The starting design is a 113-residue nanobody that meets its target, a bacterial PqqD family protein, with all three CDRs and a little of its framework.

Target sequence: MFAWEGTPSRKQGVWLRQVGDENAVYDPTHEAVHLLNDTALAIWDLCDGGTRPDEMVGAICQLTGLPIDVVSEDVERILTEFDSAHLVVWPVASG

Starting nanobody: QVQLVESGGGLVQPGRSLRLSCAASGYDIGISITAWYRQAPGKQRELVASIFGSGGTNYADSVKGRFTISRDNGKNTVYLQMNSLKPEDTAVYYCNVSIREYWGQGTQVTVSS

Folding the sequences together gives this model.
Amino acid sequence: MFAWEGTPSRKQGVWLRQVGDENAVYDPTHEAVHLLNDTALAIWDLCDGGTRPDEMVGAICQLTGLPIDVVSEDVERILTEFDSAHLVVWPVASG
Amino acid sequence: QVQLVESGGGLVQPGRSLRLSCAASGYDIGISITAWYRQAPGKQRELVASIFGSGGTNYADSVKGRFTISRDNGKNTVYLQMNSLKPEDTAVYYCNVSIREYWGQGTQVTVSS
């Protein structure tokens, strides 16, 4: 079970850009660049306000062919990184 | 506005090849995940192949070794080279960009003797 419930959304005012051969999210408010590997790009794309983390795991497994345990760990880790960097917004938790 | 236009489908004999194209506009496929799906009559849509921004690829087991996904970022176009076609490959093939978000209209591939 993931530490978060709900459907995260990408924060407004940050952008996905290609930087050389890599892809990155630029946050102009914090003047920060966050490099994203393929799995992180997929998770970023799914942070659309309508996808729960367990649904992200299913979609990414389908697209990558990776084992569910590997993808589950990646989703948890990468969402933690996005949250810590203030790149995503979470809905208010329900009781 | 994002548009995806598939082409290259048709009727071919078993063992032959086709190349599908998906031309994108309004979206940069070089920074996204692009995939080909297919749906045969009475079946659920299934993933055929995917290609990531890094160039990494994945294939369904049923097409591995026969199909190749590729892209040309300069033309903003994704391709599916389908070799050694079988009757069970008969389906409408759909191009998808940005996981779950943008879909083409589909192109029919029919493999029949």

Numbering runs sequentially along each chain, with no antibody scheme applied. In CDR1, Ile31 rests against the target's strand residues Leu16 and Gln18, and Ile33 against its Ala42. In CDR2, Ser54 hydrogen-bonds to target Asp38, Phe52 spans Asp38, Leu63 and Thr64, and Ser50 and Asn58 bond to the Leu63 backbone. Framework Leu47 lies against target Gln62 and Leu63. In CDR3, Ile99 sits among the target's Ala42, Leu46 and Leu63, while Ser98 and Arg100 hydrogen-bond to its Asp45 and Thr51, respectively.

The structures here are computed, and every statement about binding is a prediction from a modeled interface, with nothing measured. Each variant is compared with the parent sequence, meaning the best design up to that point.

With A35Y, the binder may well bind the target less avidly, according to the prediction. Ala35, at the end of CDR1, only grazes target Leu63, and with tyrosine there the complex cannot be modeled reliably. A plausible reading is that the ring needs more room than this spot offers.

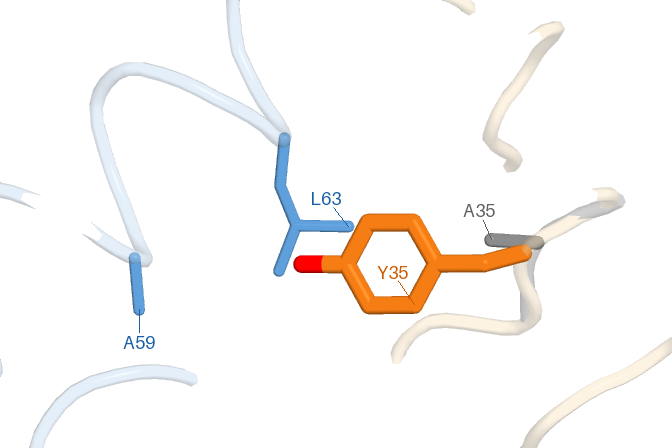
A35Y overlaid on the parent's pose near target Ala59 and Leu63, with the old side chain in gray, the new one in orange and target residues in blue. In every panel, a dashed line is a polar contact in that particular model; the text follows the consensus of the predictions, so the two can differ.

As a result of I31G, a great deal of predicted affinity is lost. Ile31 gives CDR1 a contact with the target's Leu16 and Gln18, and the glycine variant has no dependable docking position. Glycine removes the side chain and loosens the backbone, either of which could unsettle the loop.

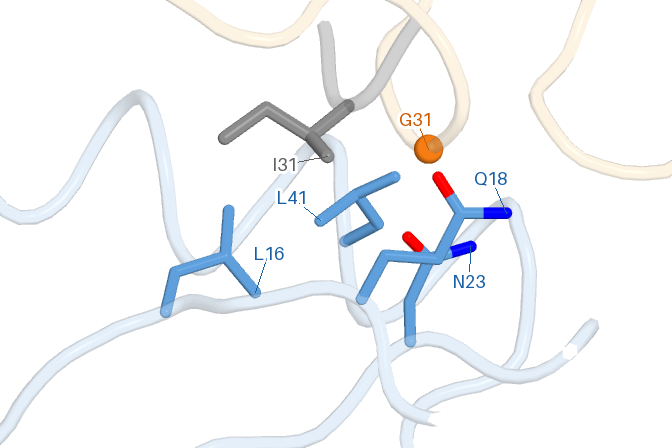
I31G, shown with target Leu16, Gln18, Asn23 and Leu41.

Under I99P, the computed affinity moves sharply downward. Ile99 occupies the hydrophobic patch formed by target Ala42, Leu46 and Leu63, and proline leaves the binding mode unresolved. It has less reach, lacks a backbone NH and restricts the loop's shape, so it probably both underfills the patch and distorts CDR3.

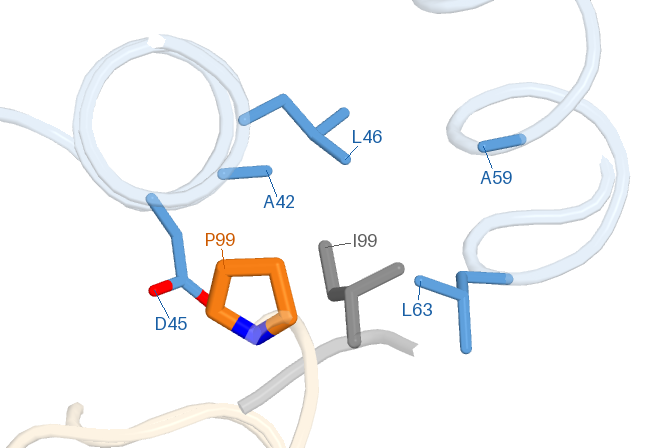
R100Y's neighbor position is not shown here; the view is I99P overlaid on the parent's pose, with target Ala42, Asp45, Leu46, Ala59 and Leu63.

R100Y leaves the nanobody an about equally good binder in the model. Arg100 in CDR3 hydrogen-bonds to target Thr51, whereas tyrosine gives up that bond and lies against Leu46 and Ala59. This looks like an even trade of a polar contact for a hydrophobic one, and the parent sequence keeps its arginine.

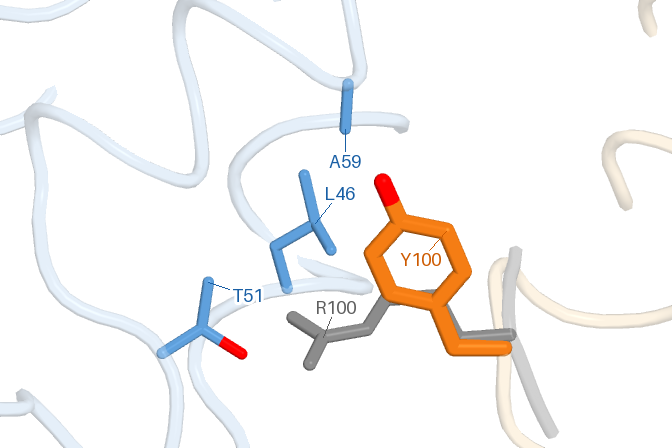
R100Y, shown with target Leu46, Thr51 and Ala59.

Taken on its own, A35V is predicted to be roughly binding-neutral. Valine turns alanine's glancing touch on target Leu63 into a proper contact, with no clear benefit. Considering the tyrosine result too, position 35 seems to accept a little extra bulk but not a large ring. Ala35 stays.

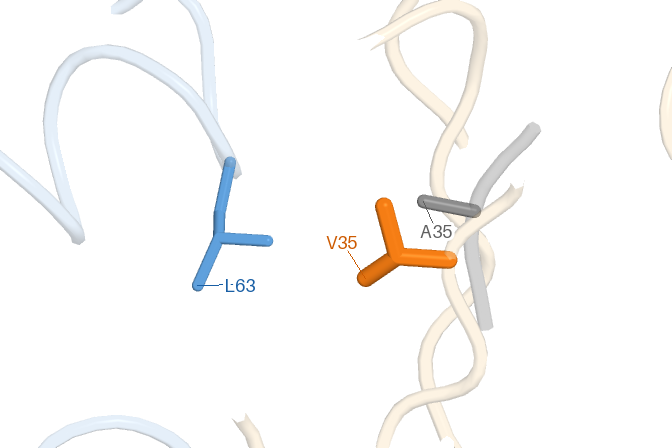
A35V, shown with target Leu63.

With N58I, the binder is expected to hold the target less avidly. Asn58 in CDR2 hydrogen-bonds to the backbone of target Leu63 and sits against Leu63 and Thr64. The isoleucine variant yields no trustworthy complex to inspect, but its side chain cannot hydrogen-bond, so it may leave that backbone without a partner.

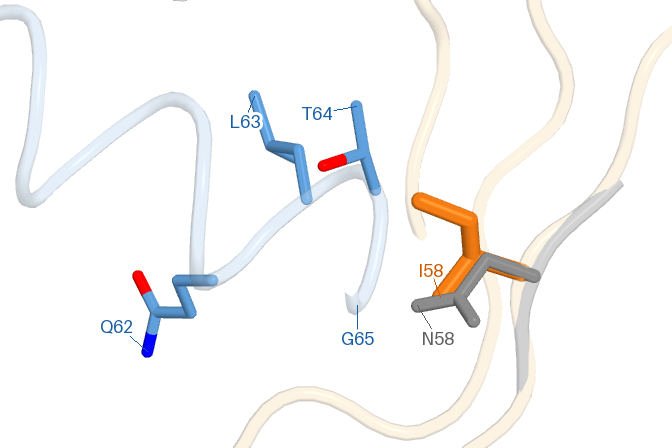
N58I overlaid on the parent's pose, with target Gln62, Leu63, Thr64 and Gly65.

As a result of R100K, predicted affinity is gained. Lysine keeps the hydrogen bond to target Thr51, lays its aliphatic stem against Leu46 and forms a salt bridge with Asp48. Since arginine is also positive, the advantage presumably comes from fit, with the slimmer lysine serving both the hydrophobic surface and the polar loop beside it. R100K enters the parent sequence.

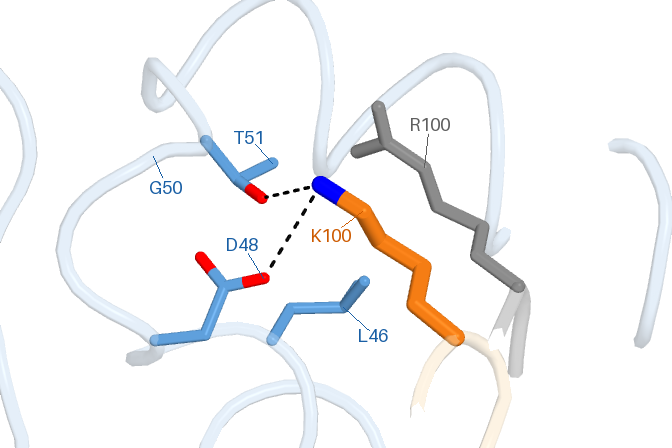
R100K, shown with target Leu46, Asp48, Gly50 and Thr51.

Under D28S and S32R together, the computed affinity moves upward. Both are in CDR1, where position 28 makes no lasting target contact before or after. Ser32 hydrogen-bonds to target Asp45, while Arg32 instead leans on Leu16, which the binder's Ile31 lets go of. The pair also makes the loop more positive, which may suit a target face rich in aspartates. Neither mutation is tested alone, so the credit cannot be divided, and both are carried forward.

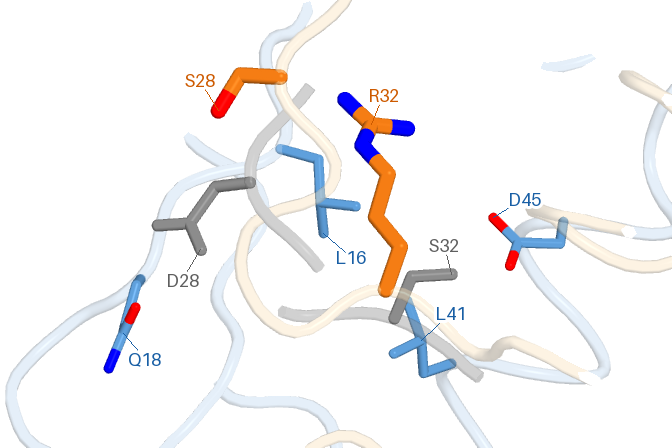
S32R from the D28S and S32R variant, shown with target Leu16, Gln18, Leu41 and Asp45.

F52I leaves the nanobody a weaker predicted binder. Phe52 in CDR2 stretches from target Asp38 to Leu63 and Thr64, but isoleucine retains only Asp38. Elsewhere, the binder's Ile33 picks up Leu63 and its Ile99 loses Asp45. The shorter, beta-branched side chain apparently cannot bridge the gap between these helical segments.

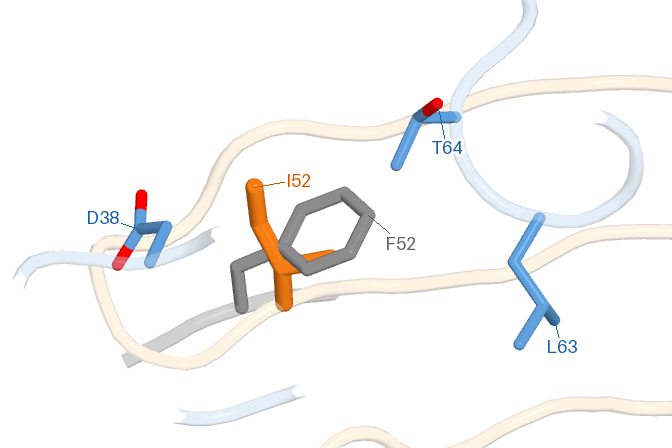
F52I, shown with target Asp38, Leu63 and Thr64.

Taken on its own, N58S appears to disfavor binding in the model. In this parent, Asn58 bonds to the backbones of target Gln62 and Leu63 and nestles against Leu63 and Thr64. Serine keeps the Leu63 bond and the Thr64 contact but loses the rest. New contacts from the binder's Ile31 to Leu16 and Arg32 to Asp45 do not make up for it. Together with N58I, this suggests that the position needs both polarity and asparagine's reach.

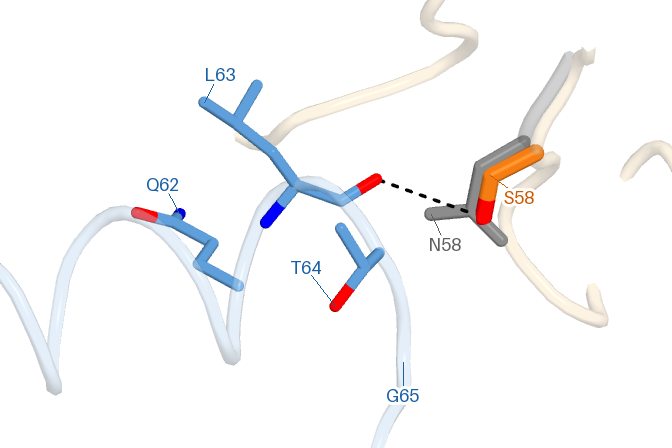
N58S, shown with target Gln62, Leu63, Thr64 and Gly65.

With I99F, the binder may well bind less avidly, going by the prediction. The ring keeps target Ala42, Leu46 and Leu63, leaves Asp45 and extends to Ala59 and Ile60. Meanwhile CDR1 rearranges: Ile31 trades target Gln18 for Leu41, Arg32 trades Leu16 for a salt bridge with Asp45, and Ile33 trades Ala42 for Leu63. The larger side chain may be shifting the nanobody out of its preferred seat, a reminder that touching more of the target need not mean fitting it better.

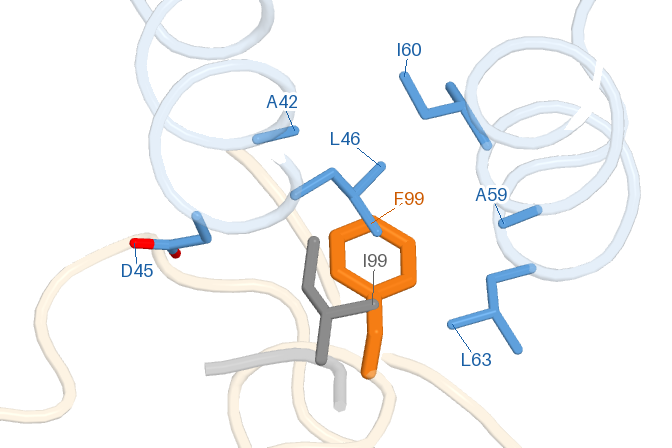
I99F, shown with target Ala42, Asp45, Leu46, Ala59, Ile60 and Leu63.

As a result of I31R, the model shows a gain in affinity. By now Ile31 lies against target Gln18, Glu22 and Asn23, polar company for a hydrophobic side chain. Arginine rests along Gln18 and Asp21, forms a salt bridge with Asp21, and makes backbone hydrogen bonds with Gln18 and Asn23. A long, positive side chain seems a better match for these strands and their acidic loop. I31R joins the parent sequence.

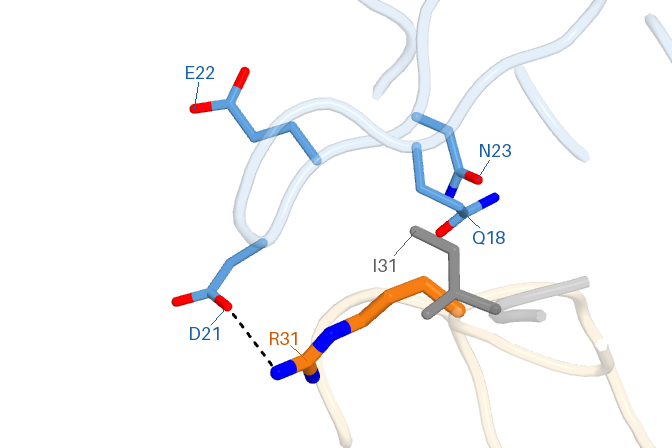
I31R, shown with target Gln18, Asp21, Glu22 and Asn23.

Under K100L, the predicted affinity drops steeply. Leucine can make neither lysine's salt bridge with target Asp48 nor its hydrogen bond to Thr51, and no convincing complex emerges. Charge is unlikely to be the whole story, since tyrosine matched arginine earlier. Perhaps a broad ring can compensate through contact with Leu46 and Ala59, while leucine is too short to do so.

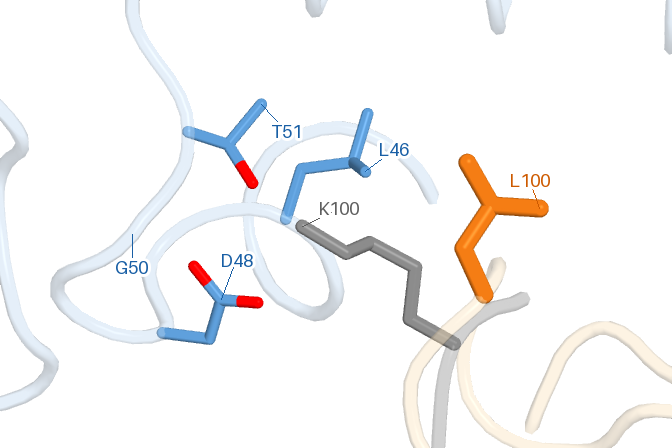
K100L, shown with target Leu46, Asp48, Gly50 and Thr51.

F52L leaves predicted binding about as good as before. Leucine holds on to target Asp38 and Thr64 but not Leu63. The binder's Ser50 gains a contact with Leu63, while its Asn58 loses the hydrogen bond to that residue's backbone. Leucine branches farther out than isoleucine, and keeping Thr64 may be why it fares better, so an aromatic ring does not look essential. With nothing gained, Phe52 stays.

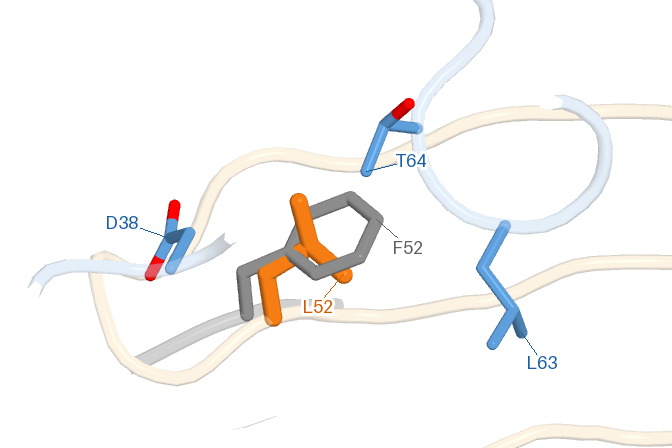
F52L, shown with target Asp38, Leu63 and Thr64.

Taken on its own, S54L appears to disfavor binding strongly in the prediction. Ser54 in CDR2 grips target Asp38 through both side-chain and backbone hydrogen bonds, whereas leucine hardly meets it, and the binder's Phe52 loses Asp38 as well. CDR1 also shifts: Arg31 gives up its close fit against Gln18 and pairs with Asp38, Ser28 bonds to Gln18, and Arg32 replaces Ile33 against Leu41. A bulky hydrophobic group beside a carboxylate probably disrupts an anchor that positions both loops.

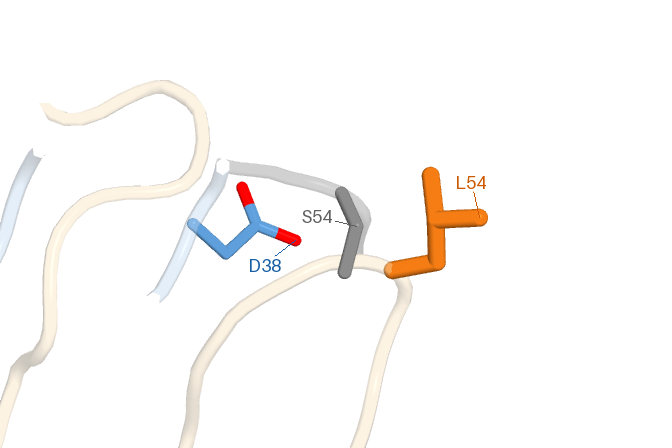
S54L, shown with target Asp38.

With S54G and S98L together, the binder is expected to bind less avidly. Gly54 loses the hydrogen bonds to target Asp38, while Leu98 in CDR3 settles against Asp45, which Ser98 only brushes in this parent. The binder's Arg31 again pairs with Asp38, no longer resting against Gln18 and Asp21, and Arg32 takes over Leu41 from Ile33 and forms a salt bridge with Asp45. The resemblance to S54L points toward the missing serine at 54, but the two mutations are not separated here. Neither is kept.

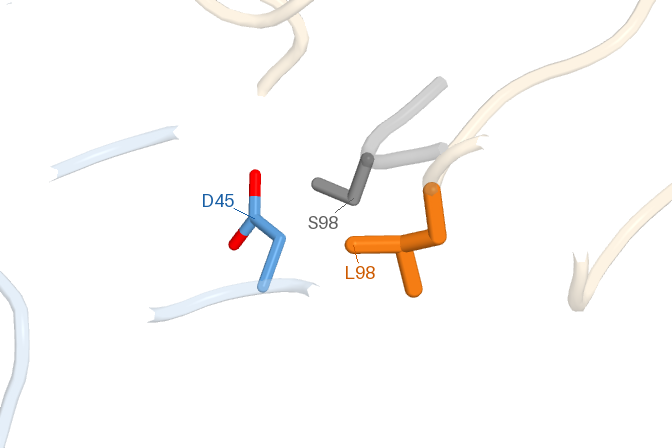
S98L from the S54G and S98L variant, shown with target Asp45.

The best design overall carries D28S, I31R, S32R and R100K. It is predicted to bind far better than the starting nanobody, although confidence in its modeled interface is only moderate.

Final sequence: QVQLVESGGGLVQPGRSLRLSCAASGYSIGRRITAWYRQAPGKQRELVASIFGSGGTNYADSVKGRFTISRDNGKNTVYLQMNSLKPEDTAVYYCNVSIKEYWGQGTQVTVSS

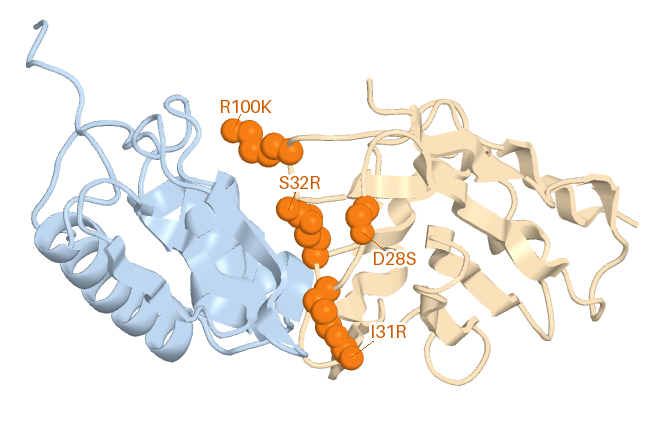
The whole final complex, with the target in pale blue, the binder in pale orange and the side chains that differ from the start as orange spheres.

For this target, the predictions favor a snug hydrophobic center bordered by well-placed polar and positive groups. The center is the target's Ala42, Leu46 and Leu63, best served among the residues tried by the binder's Ile99, with Ile33 and Leu47 covering nearby surface. Position 52 favors phenylalanine or leucine, able to reach from target Asp38 to Thr64. Alongside it, the models prefer a small hydrogen-bonding serine at 54 for Asp38, and asparagine at 58 for the backbone around Leu63. At the edges, they favor Arg31 toward target Asp21 and Lys100 toward Asp48 and Thr51, with Ser28 and Arg32 supported only as a pair.

The predictions argue against large rings at binder positions 35 and 99, proline at 99, glycine at 31, isoleucine at 52 and a shortened side chain at 58. They also argue against aliphatic replacements at 54, 58 and 100, where the target offers a polar partner that such side chains cannot satisfy.